# Side-chain replacements in a minibinder against a DUF302 protein

The target was a DUF302 domain-containing protein from a Chloroflexota bacterium.

Target sequence: MFQVMLEFDEEWAVNDSHRVEGNFDCEIAVSPIIAKRRAGVYLAMHVTMMTLAGTPTLVVGERPVWRCPVYFNYLPLGEVGTLGTIEVDAQTGEAIPLTPEQISAMQERANAIATRLAPRAVAAV

Starting minibinder: RLKEIAKKFIRQLTPENLLDIYKRLLKALYENEDDDEEGEEVYDVAQKMARILQGGASEEAVKELKASVERAFD

In silico complex, binder last:
């Protein structure tokens, strides 16, 4: 099962304010499983090994992407807290690079979560 | 091809070099993204390494990982 997210410009034509109608035709060449793996590899290489890419959502727009939540992966609890999002191009399978600011923000959030959990056995400071 | 690279890394795996081997395995995965079937299997191994690193790299955990991978990648 995969999910689709629809994003619309603010200037859509609204003839019935309670209704949205649209047609979408785009090629999806990359499976969600592949997108999730490629996101995970990117995160481990550029952010921290304690990240995990979650279930991708297909975002349809000018360029279709697989949008993955980024979780802090803490061994005793599993997926704890959201660090941000990462997108994978649904046509090429390439992870869309995070900016240095996004990477730093994810690392700071991960650090804050790790501090709050205070792992006993890991004094890996 | 990707499995062969992983086998070489796993044979030399120790608690002391686990982080280094993990980083090398991630790089191999990144460089060989086109190998989807083997990529999933090798990524599973990399994730197991990451979990061991988080929990503290014991000789027992590494030994169990090595045996499991050598058997699965036969």
């Amino acid at each position: 099962m995969f999910q689709v997210m629809l994003e619309f410009d603010e200037e859509w034509a609204v003839n019935d304010s309670h209704r949205v109608e649209g047609n979408f035709d785009c090629e999806i060449a990359v499976s969600p499983i592949i997108a999730k793996r490629r996101a995970g590899v990117y995160l481990a290489m550029h952010v921290t090994m304690m990240t995990l890419a979650g279930t991708p959502t297909l975002v349809v727009g000018e360029r279709p992407v697989w949008r993955c939540p980024v979780y802090f992966n803490y061994l005793p609890l599993g997926e704890v807290g959201t660090l941000g999002t990462i997108e994978v191009d649904a046509q090429t399978g390439e992870a869309i690079p995070l900016t240095p600011e996004q990477i730093s923000a994810m690392q700071e959030r991960a650090n804050a979560i790790a501090t709050r959990l205070a792992p006993r056995a890991v004094a890996a400071v | 091809r990707l499995k062969e690279i992983a086998k070489k890394f796993i044979r030399q795996l120790t608690p002391e070099n686990l982080l280094d081997i993990y980083k090398r395995l991630l790089k191999a995965l990144y460089e060989n993204e086109d190998d989807d079937e083997e990529g999933e299997e090798v990524y599973d191994v990399a994730q197991k390494m990451a979990r061991i690193l988080q929990g503290g790299a014991s000789e027992e955990a590494v030994k169990e990982l090595k045996a499991s991978v050598e058997r699965a990648f036969d």

Every structure and effect described here came from a computed prediction of the interface, not from measurement.

## 1. L29R/D34P

We began with L29R/D34P. In the binder's second helix, Leu29 rested on target Val41, while loop residue Asp34 grazed target Arg38. The predicted call was sharply reduced binding. The variant could not be placed reliably, so the starting design remained the incumbent. A charge against valine or a stiffened loop could have been responsible.

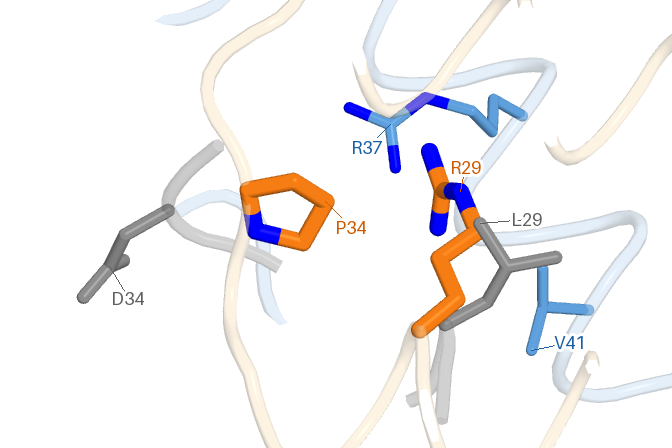
L29R/D34P laid onto the earlier pose near target Arg37 and Val41, with old side chains gray, new ones orange and target residues blue. These views use one predicted model apiece and draw its polar contacts as dashes; the text goes by what most predictions agree on, which may be fewer bonds.

## 2. E33D

The binder's loop residue Glu33 lay against target Arg38 and shared a backbone hydrogen bond with it. Grafting E33D onto the incumbent improved its predicted grip, and the replacement was kept. Asp33 retained that bond and added a salt bridge to target Arg37, perhaps because the shorter side chain positioned its charge better.

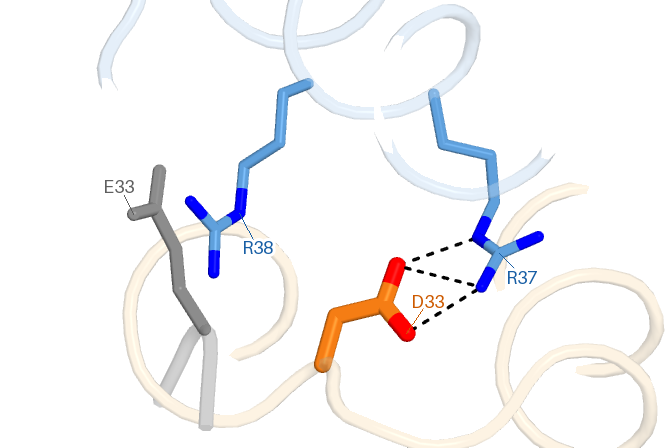
E33D beside target Arg37 and Arg38.

## 3. Y30A

Binder Tyr30, in helix 2, touched target Arg38 and Val41 and hydrogen-bonded to Glu94 and the Ala95 backbone. As a variant of the incumbent, Y30A was predicted to bind about equally well, and was not kept. Alanine only brushed target Val41 and Met45, suggesting that the tyrosine's contacts were dispensable.

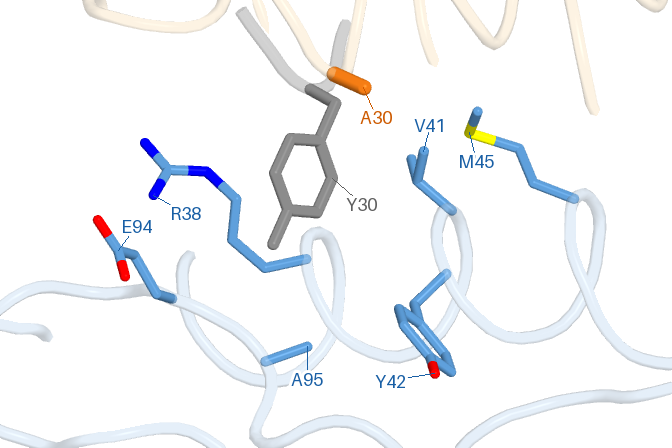
Y30A with target Arg38, Val41, Met45 and Glu94.

## 4. R1S/E40Q

Binder Arg1 had no lasting target contact, while Glu40, in helix 3, touched target Ile33 and formed a salt bridge with Arg37. After R1S/E40Q, predicted affinity was higher, and both replacements were carried forward. Gln40 hydrogen-bonded to target Arg37 and Ser1 stayed uninvolved, but neither replacement was tested alone.

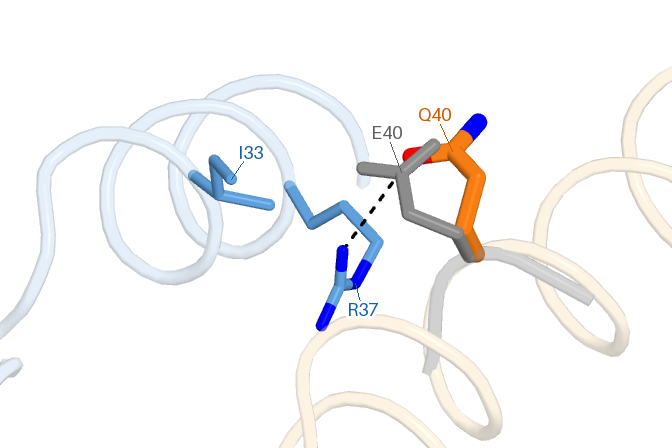
E40Q beside target Ile33 and Arg37.

## 5. G39S

Next we looked at G39S, where the binder's helix 3 glycine just reached target Arg37. The prediction was reduced binding, and the incumbent stood. Serine made similarly faint contact, while binder Asp35 lost its backbone hydrogen bond to that arginine and Asp34 gained one. Even a small side chain may have shifted the loop.

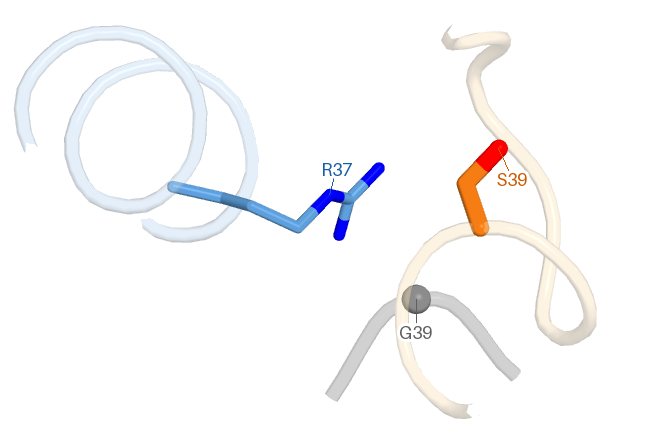
G39S beside target Arg37.

## 6. D34I/Y43S

Binder Asp34 skimmed target Ile34, while Tyr43, in helix 3, covered target Arg37, Gly40 and Val41. Adding D34I/Y43S greatly loosened the modelled grip, and the pair was dropped. No dependable complex emerged. Losing the ring that lay across the target helix was a plausible cause, though the loop replacement may have contributed.

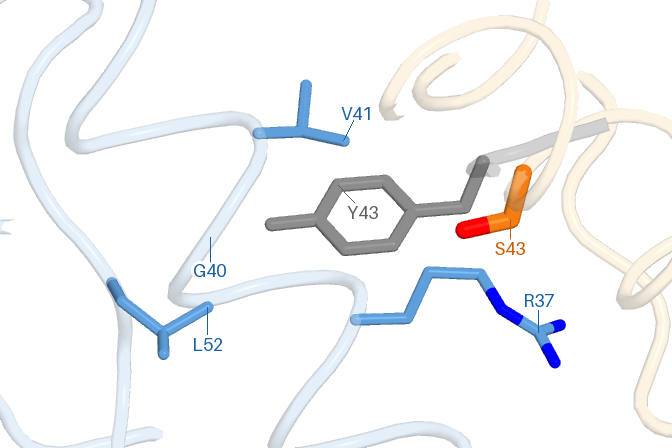
Y43S with target Arg37, Gly40 and Val41.

## 7. Q40D

Binder Gln40 hydrogen-bonded to target Arg37. The Q40D variant was predicted to be about as effective as the incumbent, which stayed. Aspartate restored a salt bridge to that arginine without evident benefit, so charge alone did not seem to decide matters here.

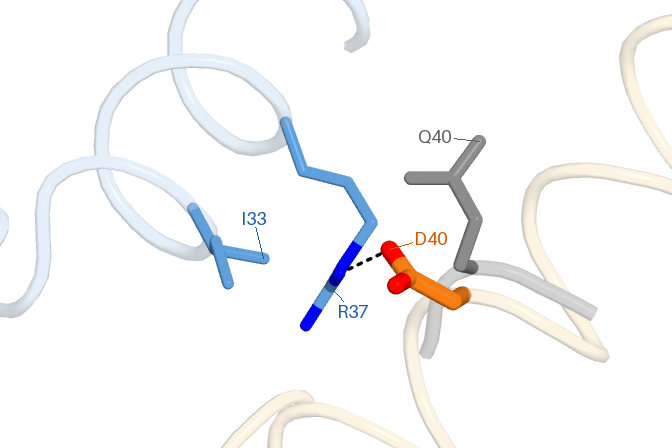
Q40D beside target Ile33 and Arg37.

## 8. L26I/Q40M

Binder Leu26, in helix 2, sat against target Val41, Ala44 and Met45, while Gln40 held target Arg37. After L26I/Q40M, computed affinity was about the same, and neither was kept. Ile26 retained the alanine and methionine contacts, and Met40 lay along target Ile33, Ile34 and Arg37. Nonpolar packing may have offset the lost hydrogen bond.

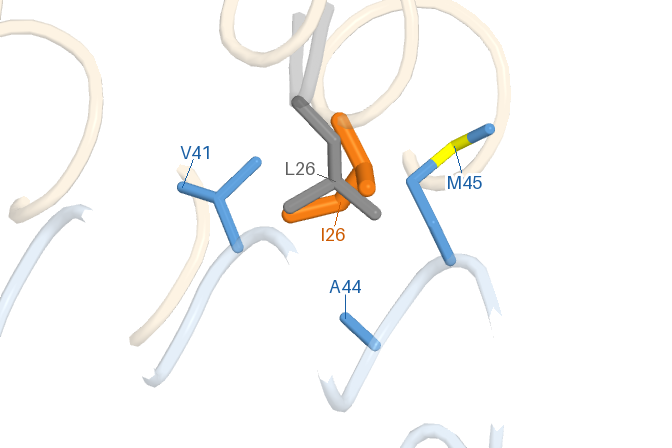
L26I with target Val41, Ala44 and Met45.

## 9. Y30E

We returned to binder Tyr30, with its contacts to target Arg38, Val41, Glu94 and Ala95, for Y30E. The predicted call was essentially no change, so tyrosine stayed. Glutamate leaned on target Met45 instead, another sign of a tolerant position.

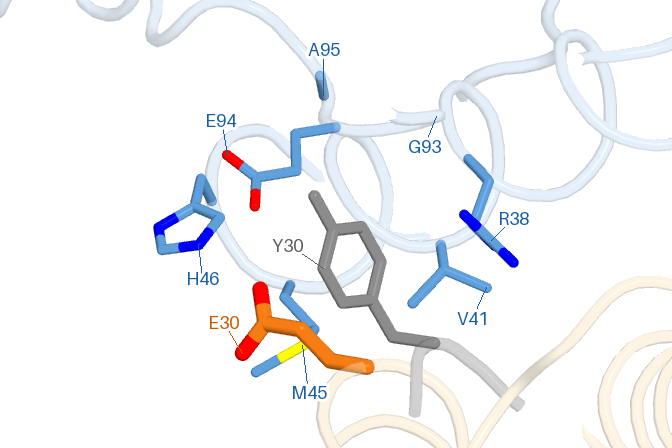
Y30E with target Arg38, Val41, Met45 and Glu94.

## 10. G39Y

Binder Gly39 had only glancing contact with target Arg37. Grafting G39Y onto the incumbent severely weakened its predicted grip, and glycine stayed. The variant had no trustworthy placement, possibly because the ring could not fit where the helices approached each other.

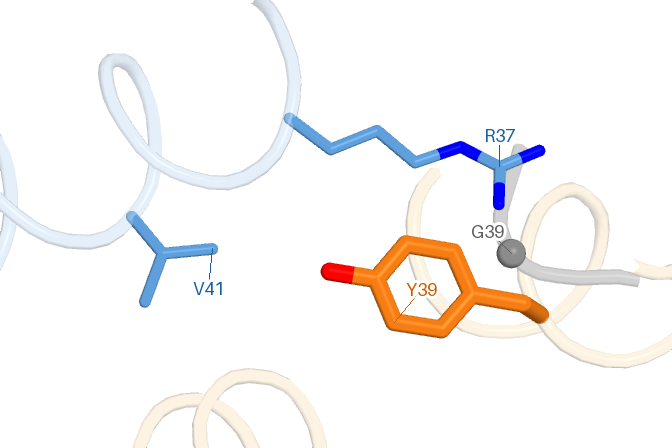
G39Y near target Arg37 and Val41.

## 11. Y30F/R51G

Binder Tyr30 reached from target Arg38 and Val41 to Glu94 and Ala95, while Arg51, in helix 3, rested on target Leu75. As a variant, Y30F/R51G was modelled as a comparable binder and was not adopted. Phe30 met target Met45, and Gly51 hardly reached the leucine. Neither the hydroxyl nor the arginine side chain seemed essential.

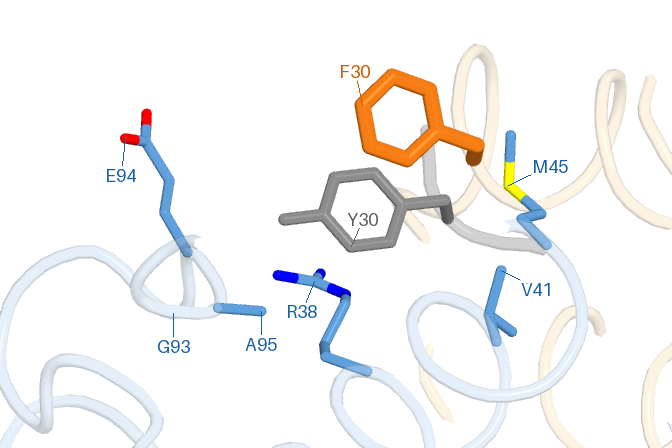
Y30F with target Arg38, Val41, Met45 and Glu94.

## 12. Y30N/Q47L

Binder Tyr30 still held those partners, and Gln47, in helix 3, brushed target Leu52. After Y30N/Q47L, predicted affinity was higher, giving a new incumbent. Asn30 touched target Met45, while Leu47 remained at the fringe of target Leu52. These contacts did not explain the gain, and neither replacement could be credited alone.

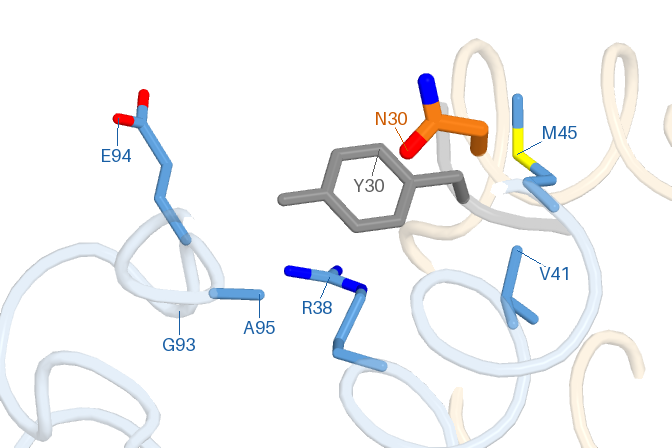
Y30N with target Arg38, Val41, Met45 and Glu94.

## 13. Y22W/Y43F

Then came Y22W/Y43F. Binder Tyr22, in helix 2, touched target Met49, and Tyr43 covered target Arg37, Gly40 and Val41. The prediction was greatly reduced binding, and both tyrosines stayed. Yet Phe43 kept the same partners, and Trp22 kept its methionine while adding target Ala44. The contacts left the loss unexplained; added bulk or a missing hydroxyl could have mattered.

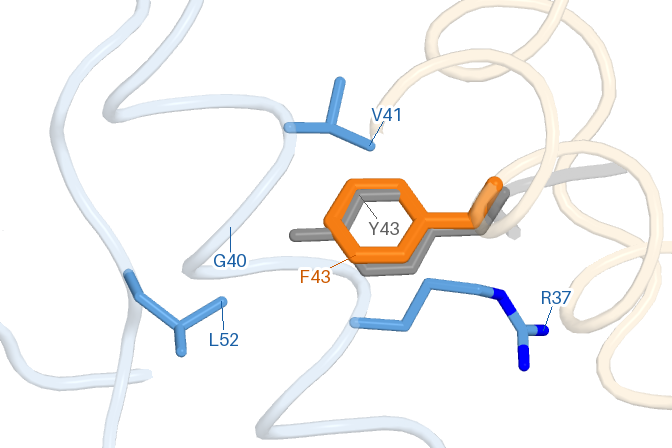
Y43F with target Arg37, Gly40 and Val41.

## 14. D35Y

In the binder's loop, Asp35 only grazed target Arg37. Grafting on D35Y tightened the predicted grip, and this variant became the incumbent. Tyr35 nestled against target Ile34, Arg38 and Gly93 and hydrogen-bonded to the Thr92 backbone. Its ring probably covered underused surface while its hydroxyl anchored it.

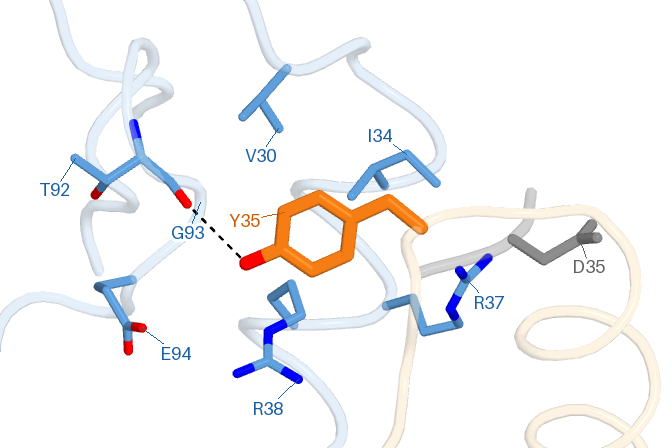
D35Y among target Ile34, Arg38, Thr92 and Gly93.

## 15. R51G

Binder Arg51 still lay against target Leu75. On its own, R51G gave a predicted binder about as effective as the incumbent, and was not kept. Glycine again gave up most of that contact, which apparently contributed little.

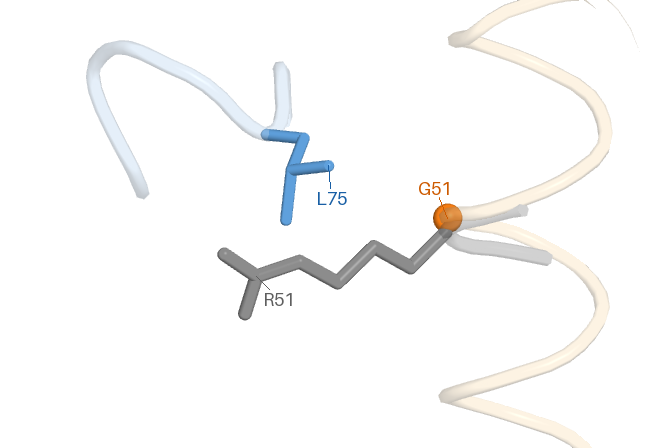
R51G beside target Leu75.

## 16. D33S/G39P

Binder Asp33 formed a salt bridge with target Arg37, which Gly39 lightly touched. After D33S/G39P, expected affinity was far lower, and the incumbent stood. Ser33 lost the bridge, Pro39 pressed against the arginine, and binder Tyr35 lost contact with target Arg38 and Gly93. The missing charge, proline's distortion of a helix, or both could have been responsible.

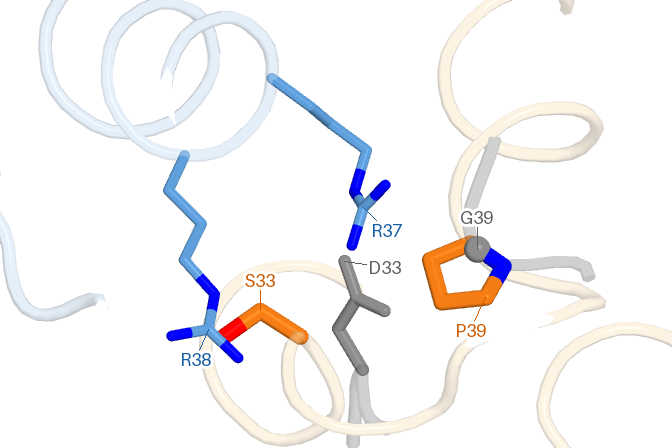
D33S/G39P with target Arg37 and Arg38.

## 17. K27M/A50Y

We turned to K27M/A50Y. Binder Lys27, in helix 2, had no stable target partner, and Ala50, in helix 3, skimmed target Met49. The predicted call was reduced binding, so neither was kept. Met27 brushed target Met45, while Tyr50 engaged target Met49 and hydrogen-bonded to the Asn73 backbone. However, binder Gln54 lost target Met50, perhaps through crowding by the new ring.

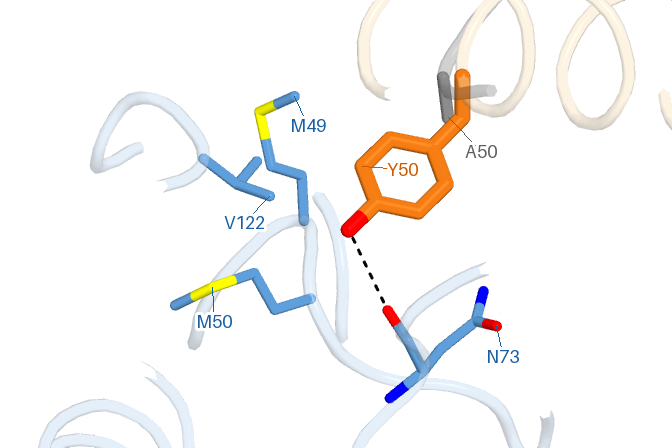
A50Y with target Met49, Met50 and Asn73.

## 18. Y43R

Binder Tyr43 spanned target Arg37, Gly40 and Val41. Putting Y43R into the incumbent greatly loosened its modelled grip, and tyrosine stayed. No reliable arrangement was found. Arginine probably substituted poorly for the ring while bringing positive charge close to target Arg37.

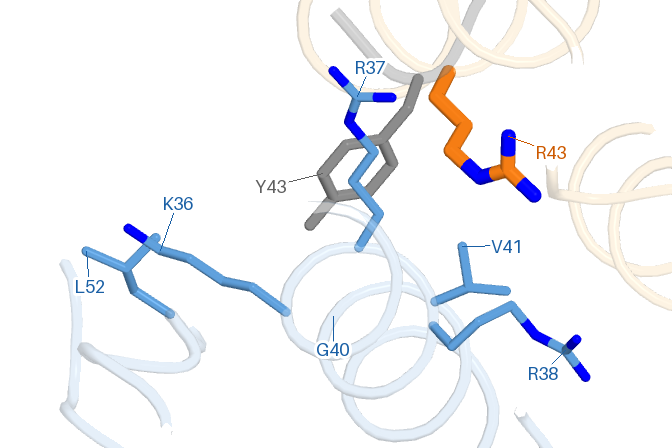
Y43R with target Lys36, Arg37, Gly40 and Val41.

## 19. G39L

Binder Gly39 still sat at the edge of target Arg37. As a variant of the incumbent, G39L was a far weaker predicted binder and was discarded. Leucine made fuller contact with that arginine, but binder Asp33 lost its salt bridge, and binder Leu29 and Tyr35 lost contacts with target Arg38. The bulk likely disturbed the neighbouring loop.

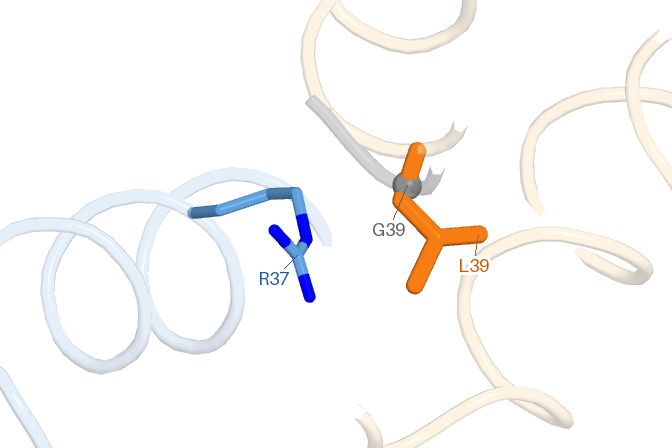
G39L beside target Arg37.

## What the predictions favored

The best design carried R1S/Y30N/E33D/D35Y/E40Q/Q47L and was predicted to bind far better than the start, with a confidently modelled interface.

Final sequence: SLKEIAKKFIRQLTPENLLDIYKRLLKALNENDDYDEEGQEVYDVALKMARILQGGASEEAVKELKASVERAFD

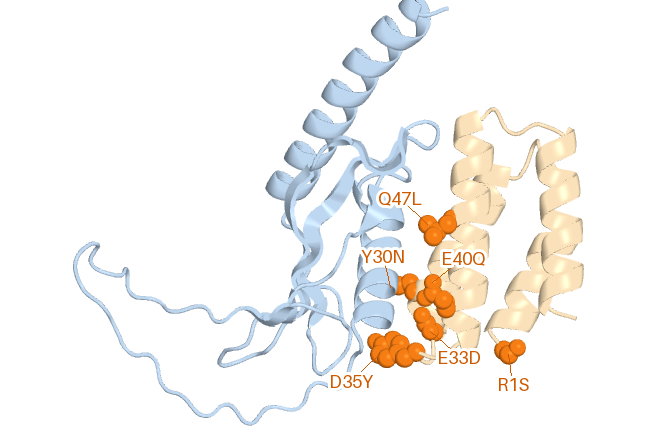
The final complex, with the target pale blue, the binder pale orange and side chains that differ from the start as orange spheres.

Around target Arg37 and Arg38, the predictions favored a short acid at binder position 33 and a tyrosine at 35, each supported by a single replacement. They also favored keeping binder Tyr43 across the target helix and glycine at 39.

Nonpolar contacts ran along the rest of the site, with binder Leu29 on target Val41, Leu26 on target Ala44 and Met45, and Tyr22 and Leu53 on target Met49. Binder Gln54 hydrogen-bonded to the target backbone at Asn73 and Leu75. None of these was tested alone. Binder positions 30, 40 and 51 tolerated varied side chains, and the gains involving Asn30 and Gln40 came only in pairs.

The predictions argued against any side chain tried at binder position 39 and against arginine at 43. Less certainly, since these came with other replacements, they disfavored arginine at 29, serine or phenylalanine at 43, and larger side chains at 22 or 50. Added contacts were no guarantee of improvement, particularly when they came at the cost of existing ones.